The target is a bacterial Txe/YoeB family addiction module toxin.

Target sequence: MEVAFTDDAKVDLNYWKDHNNPKIKERISQLILSIRQHPFKGIGKPEPLKHNLSGMWSRRIDSGNRLVYEVSKERITIHGLRGHYKKR

Starting minibinder sequence: SSLEDLIIFLDFLKDLPLDIRAEYREEKERGGDGDEGEELAREVKTVFIMYIAVAREVAAELARQ

The predicted pose of the binder on its target:
């Protein structure tokens, strides 16, 4: 499946590049490849999100960080990869 | 675009093997018993395989452009 990053996700990627945490960068990379192969199962406790984030999913990077993504027919769109998502 | 996003991901991966080796070196300088030349080698290989897979996708997308 294709992968795309929103502008917010690109900011988060740059944050991790600038703060050079190799274990988090490796985990993020493993999660992205896992999502592309099987978007709804695998590492990181995949969970569907609710309310204003309905239609999106999350994977756990570590205790403080989550990867939030959206699945369409041929595309995975990554919305965020730092911090926790916020409900509205 | 699909190509631009793959290049961003490839760029994210490209320095990771060196970063992992640098972290291992720092742990050893702190007197850590890490040894683990095999664990280091396995982790670097895993990340390099991920990098190669994404690089091949970039090449395939360039061929489509």
């Amino acid at each position: 499946m294709e992968v795309a990053f929103t502008d917010d996700a690109k900011v988060d990627l740059n944050y991790w590049k600038d703060h050079n945490n190799p274990k988090i960068k490796e985990r993020i990379s493993q999660l992205i490849l896992s999502i592309r192969q099987h978007p709804f199962k695998g590492i990181g406790k995949p969970e569907p999100l609710k309310h204003n984030l309905s239609g999106m999913w999350s994977r756990r990077i570590d205790s403080g960080n989550r990867l939030v993504y959206e699945v369409s027919k041929e595309r995975i769109t990554i919305h965020g990869l730092r911090g926790h998502y916020k409900k509205r | 675009s699909s190509l631009e996003d793959l290049i961003i991901f490839l760029d994210f991966l490209k320095d990771l093997p060196l970063d992992i080796r640098a972290e291992y070196r720092e742990e050893k300088e702190r007197g850590g018993d890490g040894d683990e030349g095999e664990e280091l080698a396995r982790e670097v290989k895993t990340v390099f395989i991920m990098y190669i897979a994404v690089a091949r996708e970039v090449a395939a997308e360039l061929a489509r452009q």

Every structure and every change in binding described here comes from computation, not from measurement.

## Candidate 1: L16A and E43Q

The starting design is the first parent sequence. Its Leu16, in helix 1, rests against target Pro22, Lys25 and Glu26, while Glu43, in helix 2, faces the like-charged Glu26. In short, binding is predicted to be far worse, and the parent stays. No reliable complex emerges. Alanine is probably too small to cover leucine's patch, although the two substitutions cannot be judged separately.

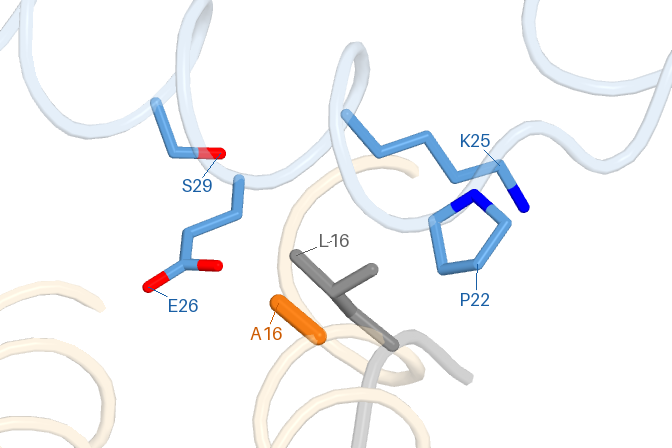
Binder L16A beside target Pro22, Lys25 and Glu26, with the old side chain gray, the new one orange and target residues blue. Only one of the repeated predictions is pictured each time, with dashes for its possible hydrogen bonds; the text follows the consensus of the predictions, so the two can differ.

## Candidate 2: D5L and E27L

Binder Asp5, early in helix 1, touches target Ala4 and Phe5 and hydrogen-bonds to the Phe5 backbone. Binder Glu27 has no steady contact. The prediction flags this pair as probably far looser than the parent sequence. Its placement is uncertain, but a leucine side chain cannot form that hydrogen bond, which may contribute.

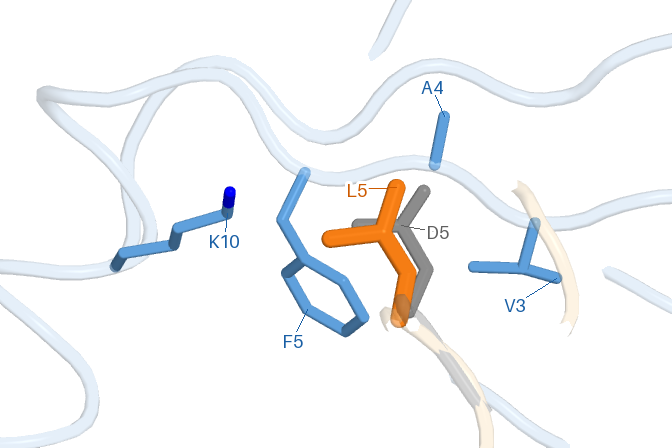
Binder D5L beside target Val3, Ala4, Phe5 and Lys10.

## Candidate 3: F12V and D19L

In helix 1, binder Phe12 nestles among target Leu13, Trp16, Lys17, Lys25 and Ile28. Binder Asp19 touches target Pro22 and forms a salt bridge with Lys25. Predicted affinity falls sharply, with no dependable binding geometry. Short, branched valine probably leaves much of the ring's pocket empty, and leucine cannot keep the salt bridge.

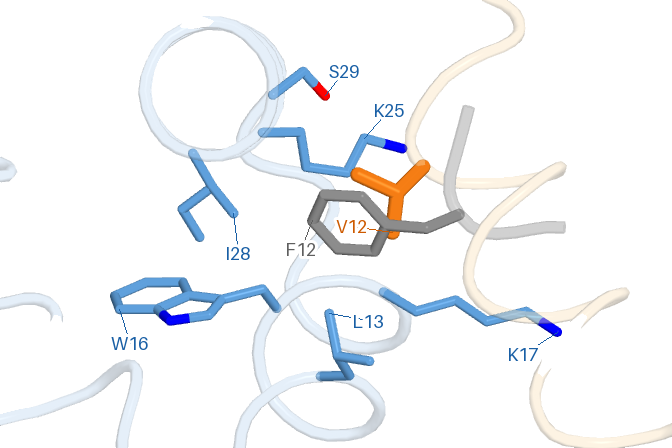
Binder F12V among target Leu13, Trp16, Lys17, Lys25 and Ile28.

## Candidate 4: L16Q and M50N

Binder Leu16 covers the patch by target Pro22, while Met50, in helix 2, lies across target Ser29, Gln30 and Leu33. These substitutions in the binder are expected to weaken binding greatly. Gln16 trades leucine's packing for a hydrogen bond to target Ser29, and Asn50 reaches only Leu33. Binder Asp5, Phe9 and Phe12 also lose interactions. The new hydrogen bond apparently cannot repay the lost nonpolar contact.

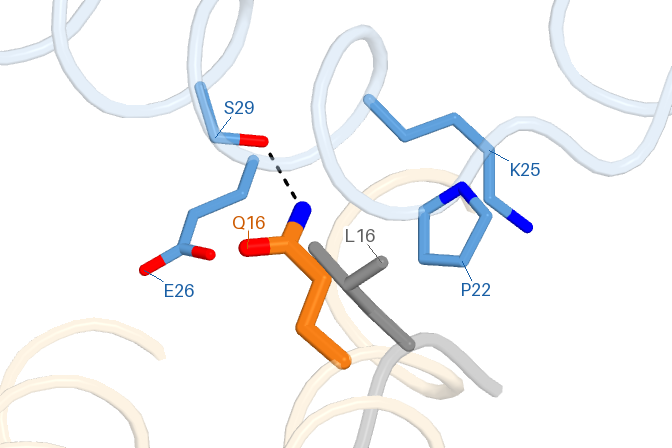
Binder L16Q beside target Pro22, Lys25, Glu26 and Ser29.

## Candidate 5: L6I and D11N

Binder Leu6 grazes target Val3 and Arg36, and binder Asp11 forms a salt bridge with target Lys17. Our model suggests that the pair hinders recognition of the target. Ile6 just brushes target Val3, neutral Asn11 hardly meets Lys17, and binder Asp5 loses its hydrogen bond to the target backbone. Losing both polar links together may explain the decline.

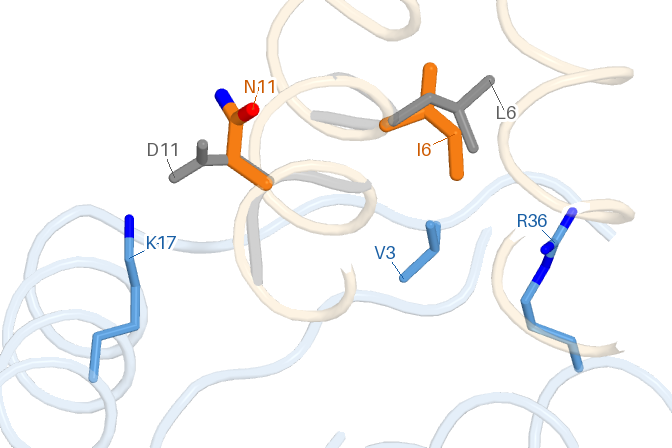
Binder L6I and D11N with target Val3, Lys17 and Arg36.

## Candidate 6: L16V and E43G

Binder Leu16 and Glu43 both touch target Glu26, and the leucine also meets Pro22 and Lys25. Put briefly, much worse binding is expected. The model settles on no arrangement. Valine is hydrophobic but may lack the necessary reach, and flexible glycine could destabilize helix 2.

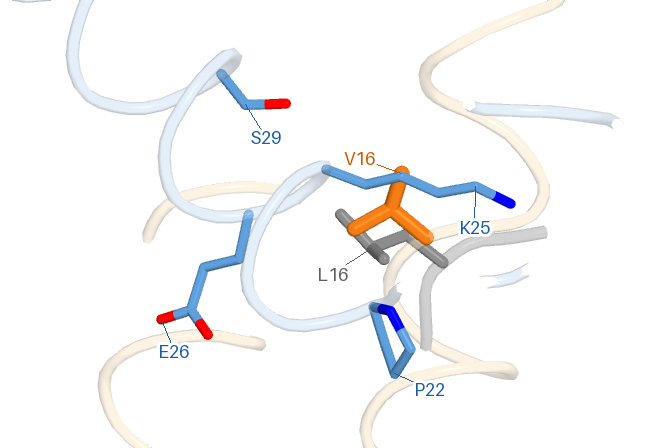
Binder L16V beside target Pro22, Lys25, Glu26 and Ser29.

## Candidate 7: F12Y and E27I

Binder Phe12 fills the pocket lined by target Leu13, Trp16 and Ile28, whereas binder Glu27 has no regular partner. The calculation flags this candidate as probably much looser than the parent sequence. No trustworthy contacts are available. Tyrosine keeps the ring, but its hydroxyl may find neither room nor a hydrogen-bonding partner; E27I could also contribute.

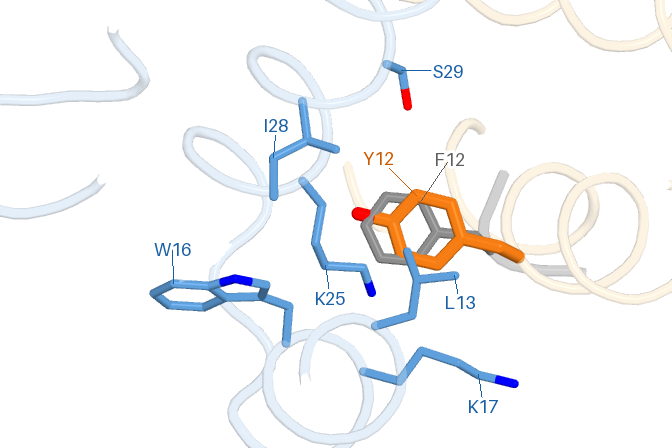
Binder F12Y among target Leu13, Trp16, Lys17, Lys25 and Ile28.

## Candidate 8: D15N and V47A

Binder Asp15, in helix 1, makes no lasting contact, and Val47, in helix 2, leans on target Glu26. Predicted affinity goes up, and this candidate becomes the parent sequence. Neither new residue steadily touches the target, and binder Glu43 stops pressing against Glu26. The contacts do not clearly explain the gain. Alanine favors helices and might ease crowding near the two glutamates, but removing the charge at position 15 could matter too.

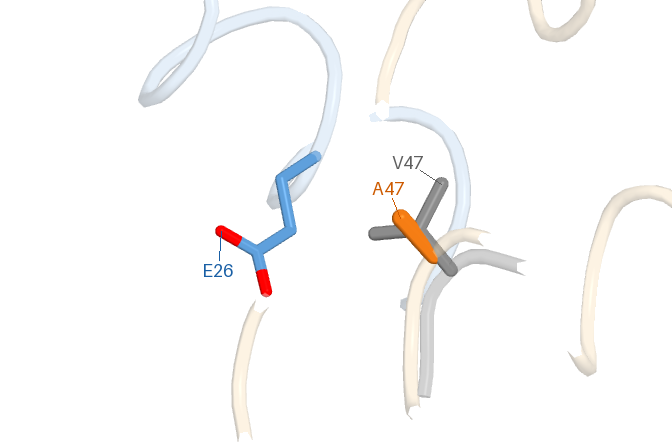
Binder V47A with target Glu26.

## Candidate 9: F12H and V54T

Binder Phe12 occupies its pocket beside target Trp16, while Val54, in helix 2, only skims target Leu33. In the binder, this pair is predicted to weaken binding severely. No convincing complex results. Histidine is aromatic but smaller and more polar than phenylalanine, so it probably suits the hydrophobic pocket poorly.

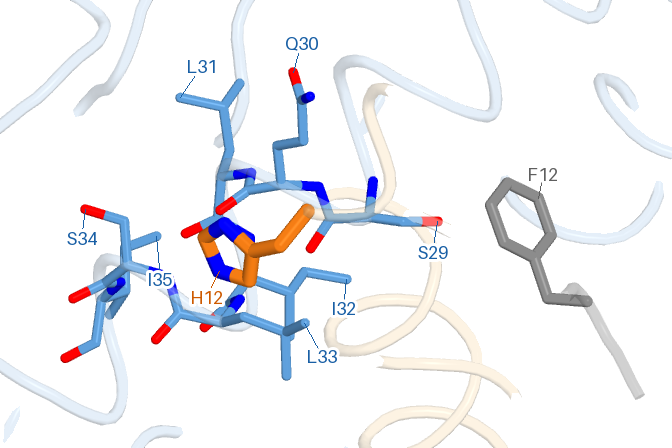
Binder F12H, overlaid on the earlier design's pose, with target residues Ser29 through Ile35.

## Candidate 10: L16A and M50S

Binder Leu16 and Met50 together cover a stretch of target helix from Pro22 to Leu33. The short answer from the model is far worse binding. The binder cannot be placed with confidence. Shortening both side chains presumably strips nonpolar contact from both binder helices at once.

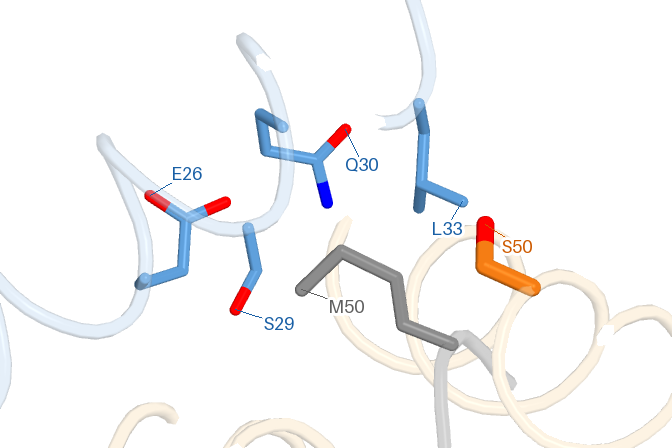
Binder M50S beside target Glu26, Ser29, Gln30 and Leu33.

## Candidate 11: D5N and D11E

Binder Asp5 hydrogen-bonds to the backbone of target Phe5, and binder Asp11 pairs with target Lys17. Modelled binding is flagged as probably indistinguishable from that of the parent sequence, which is retained. Asn5 keeps the hydrogen bond and adds contact with target Val3, suggesting that this position needs no charge. Glu11 scarcely touches Lys17, but a new salt bridge between binder Glu4 and target Lys10 may compensate.

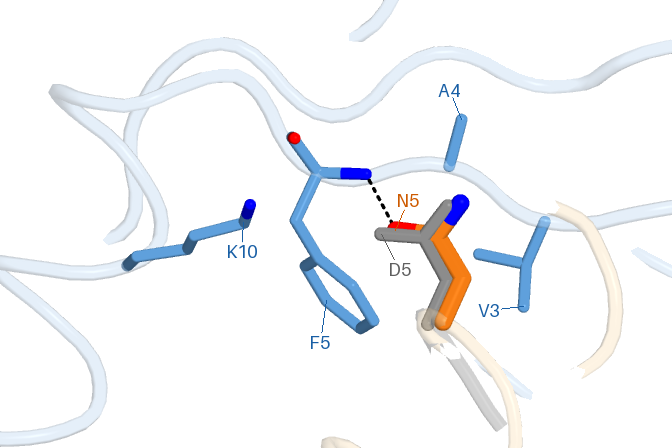
Binder D5N beside target Val3, Ala4, Phe5 and Lys10.

## Candidate 12: L16T and R30Q

Binder Leu16 sits against target Pro22, Lys25 and Glu26, while binder Arg30 has no stable contact. The prediction marks the pair as probably far looser than the parent sequence, and the bound arrangement is unresolved. Threonine is the likelier cause, being shorter and more polar than leucine and less suited to a helix.

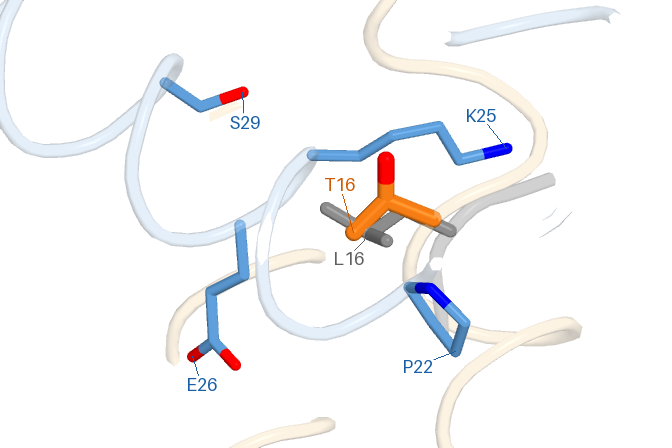
Binder L16T beside target Pro22, Lys25, Glu26 and Ser29.

## Candidate 13: L6Y and E23M

Binder Leu6 lightly touches target Val3 and Arg36; farther along helix 1, Glu23 meets target Pro22. Predicted affinity drops steeply. Tyr6 hydrogen-bonds to the backbone of target Val3, and Met23 lies against Pro22 and Lys23. Other contacts appear too, but binder Phe9 loses target Ser29 and Leu33, and binder Asp5 no longer packs against Phe5. The additions seem to come at the expense of more valuable packing.

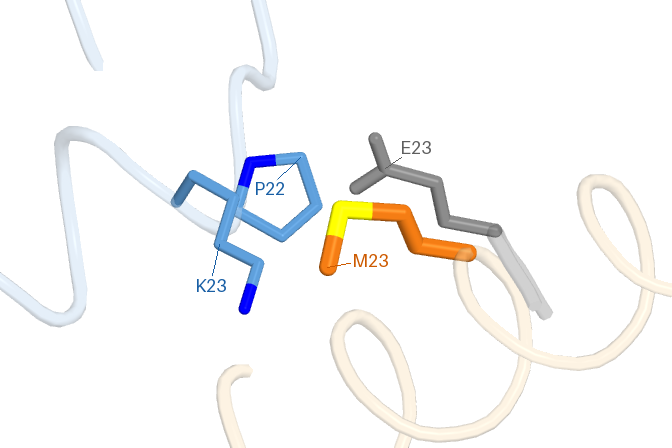
Binder E23M beside target Pro22 and Lys23.

## Candidate 14: F12N and E57A

Binder Phe12 contacts the pocket around target Leu13 and Ile28, and Glu57, in helix 2, forms a salt bridge with target Arg36. These changes to the binder are computed to weaken binding greatly, leaving no well-defined complex. A small polar amide is unlikely to replace a phenyl ring, and alanine cannot pair with arginine.

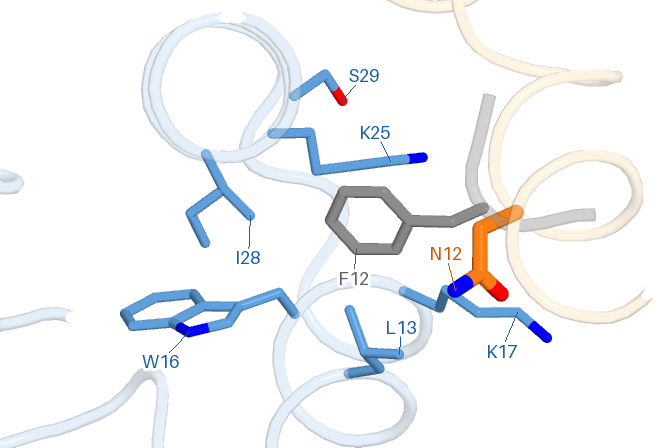
Binder F12N, overlaid on the earlier design's pose, among target Leu13, Trp16, Lys17, Lys25 and Ile28.

## Candidate 15: D19Q and E43R

Binder Asp19 touches target Pro22 and pairs with Lys25, while binder Glu43 lies near the negative charge of target Glu26. Our model suggests that these substitutions enhance recognition, and both pass into the parent sequence. Arg43 packs against Glu26 and forms a salt bridge with it. Gln19 retains Pro22 and hydrogen-bonds to target Lys25, which also gains a hydrogen bond to the backbone of binder Phe12. Turning repulsion into attraction is a plausible explanation, though either substitution may contribute.

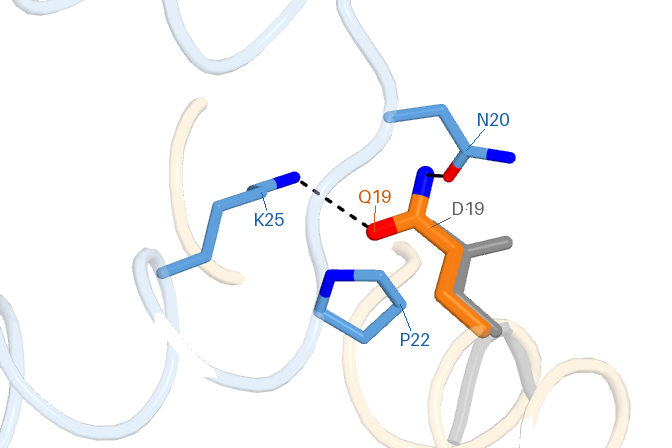
Binder D19Q beside target Asn20, Pro22 and Lys25.

## Candidate 16: I8M and L16H

Binder Ile8 rests on target Phe5 and Lys10, and binder Leu16 on Pro22, Lys25 and Glu26. In brief, predicted binding is far worse. Met8 keeps only target Lys10 and His16 only Glu26. Binder Asp5 gains a salt bridge to Lys10 but loses its packing on Phe5, and binder Phe9 parts from target Ser29 and Leu33. The new shapes probably seat helix 1 less snugly.

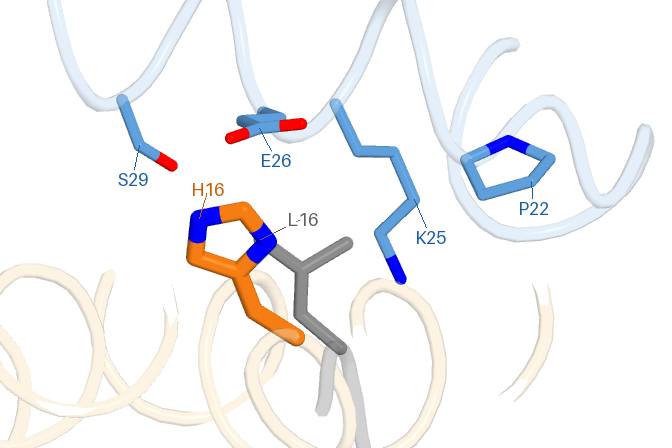
Binder L16H beside target Pro22, Lys25, Glu26 and Ser29.

## Candidate 17: K14Q and E23M

Binder Lys14 has no consistent target partner, while binder Glu23 now touches target Pro22 and Lys23. The model flags this pair as probably much looser than the parent sequence. There is no reliable structure to explain why. Both candidates carrying E23M fare badly, hinting that an acid suits this lysine-bearing edge, but neither tests it alone.

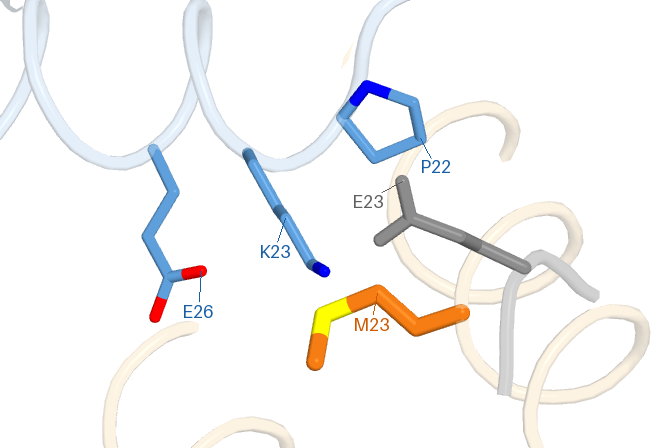
Binder E23M, overlaid on the earlier design's pose, with target Pro22, Lys23 and Glu26.

## Candidate 18: S2A and E61R

Binder Ser2 touches and hydrogen-bonds to target Glu2, whereas Glu61, late in helix 2, has no steady contact. Predicted affinity stays about the same, so the parent sequence is kept. Ala2 retains the contact without the hydrogen bond, and Arg61 approaches the like-charged target Arg36. Binder Ile8 loses target Phe5, while binder Asp5 gains a salt bridge to Lys10. These effects may be small or may cancel.

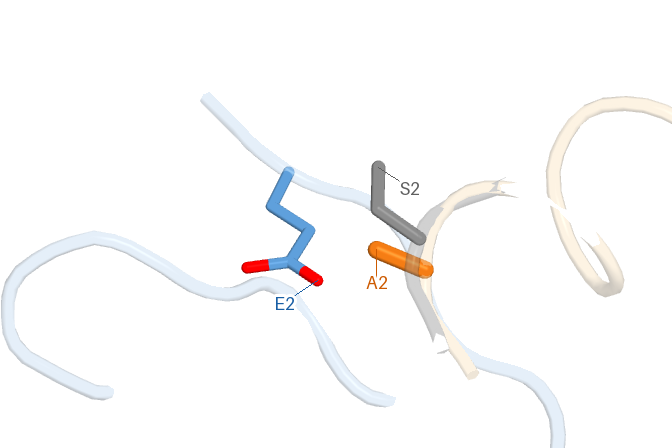
Binder S2A beside target Glu2.

## The resulting design

Candidate 15 is the best overall. It carries D15N, D19Q, E43R and V47A, has a confidently modelled interface, and is predicted to bind better than the starting design.

Final sequence: SSLEDLIIFLDFLKNLPLQIRAEYREEKERGGDGDEGEELARRVKTAFIMYIAVAREVAAELARQ

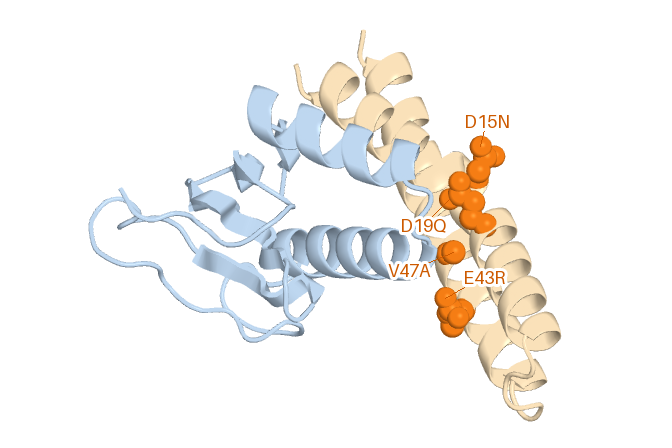
The whole final complex, with the target pale blue, the binder pale orange and side chains that differ from the start as orange spheres.

The predictions favor a hydrophobic center. Binder Phe12 fills the pocket at target Leu13, Trp16 and Ile28, and binder Leu16 covers target Pro22, Lys25 and Glu26. Binder Ile8 and Phe9 meet target Phe5, while binder Phe9 and Met50 share target Ser29 and Leu33. Since substitutions come in pairs, the evidence is strongest at positions 12 and 16, where every candidate with a replacement fares far worse, even with tyrosine or valine.

Around this center, the predictions favor complementary polar side chains: aspartate or asparagine at binder position 5 for the target Phe5 backbone, and glutamine at 19 for target Lys25 together with arginine at 43 for target Glu26. Acids at 11, 27 and 57 pair with target Lys17, Lys23 and Arg36, respectively, although their individual worth is untested. Asparagine at 15 and alanine at 47 are favored together without steady contacts of their own. The changes to avoid are smaller or more polar residues at 12, 16 and 50, nonpolar replacements at 5 and 23, and new peripheral contacts that cost central packing.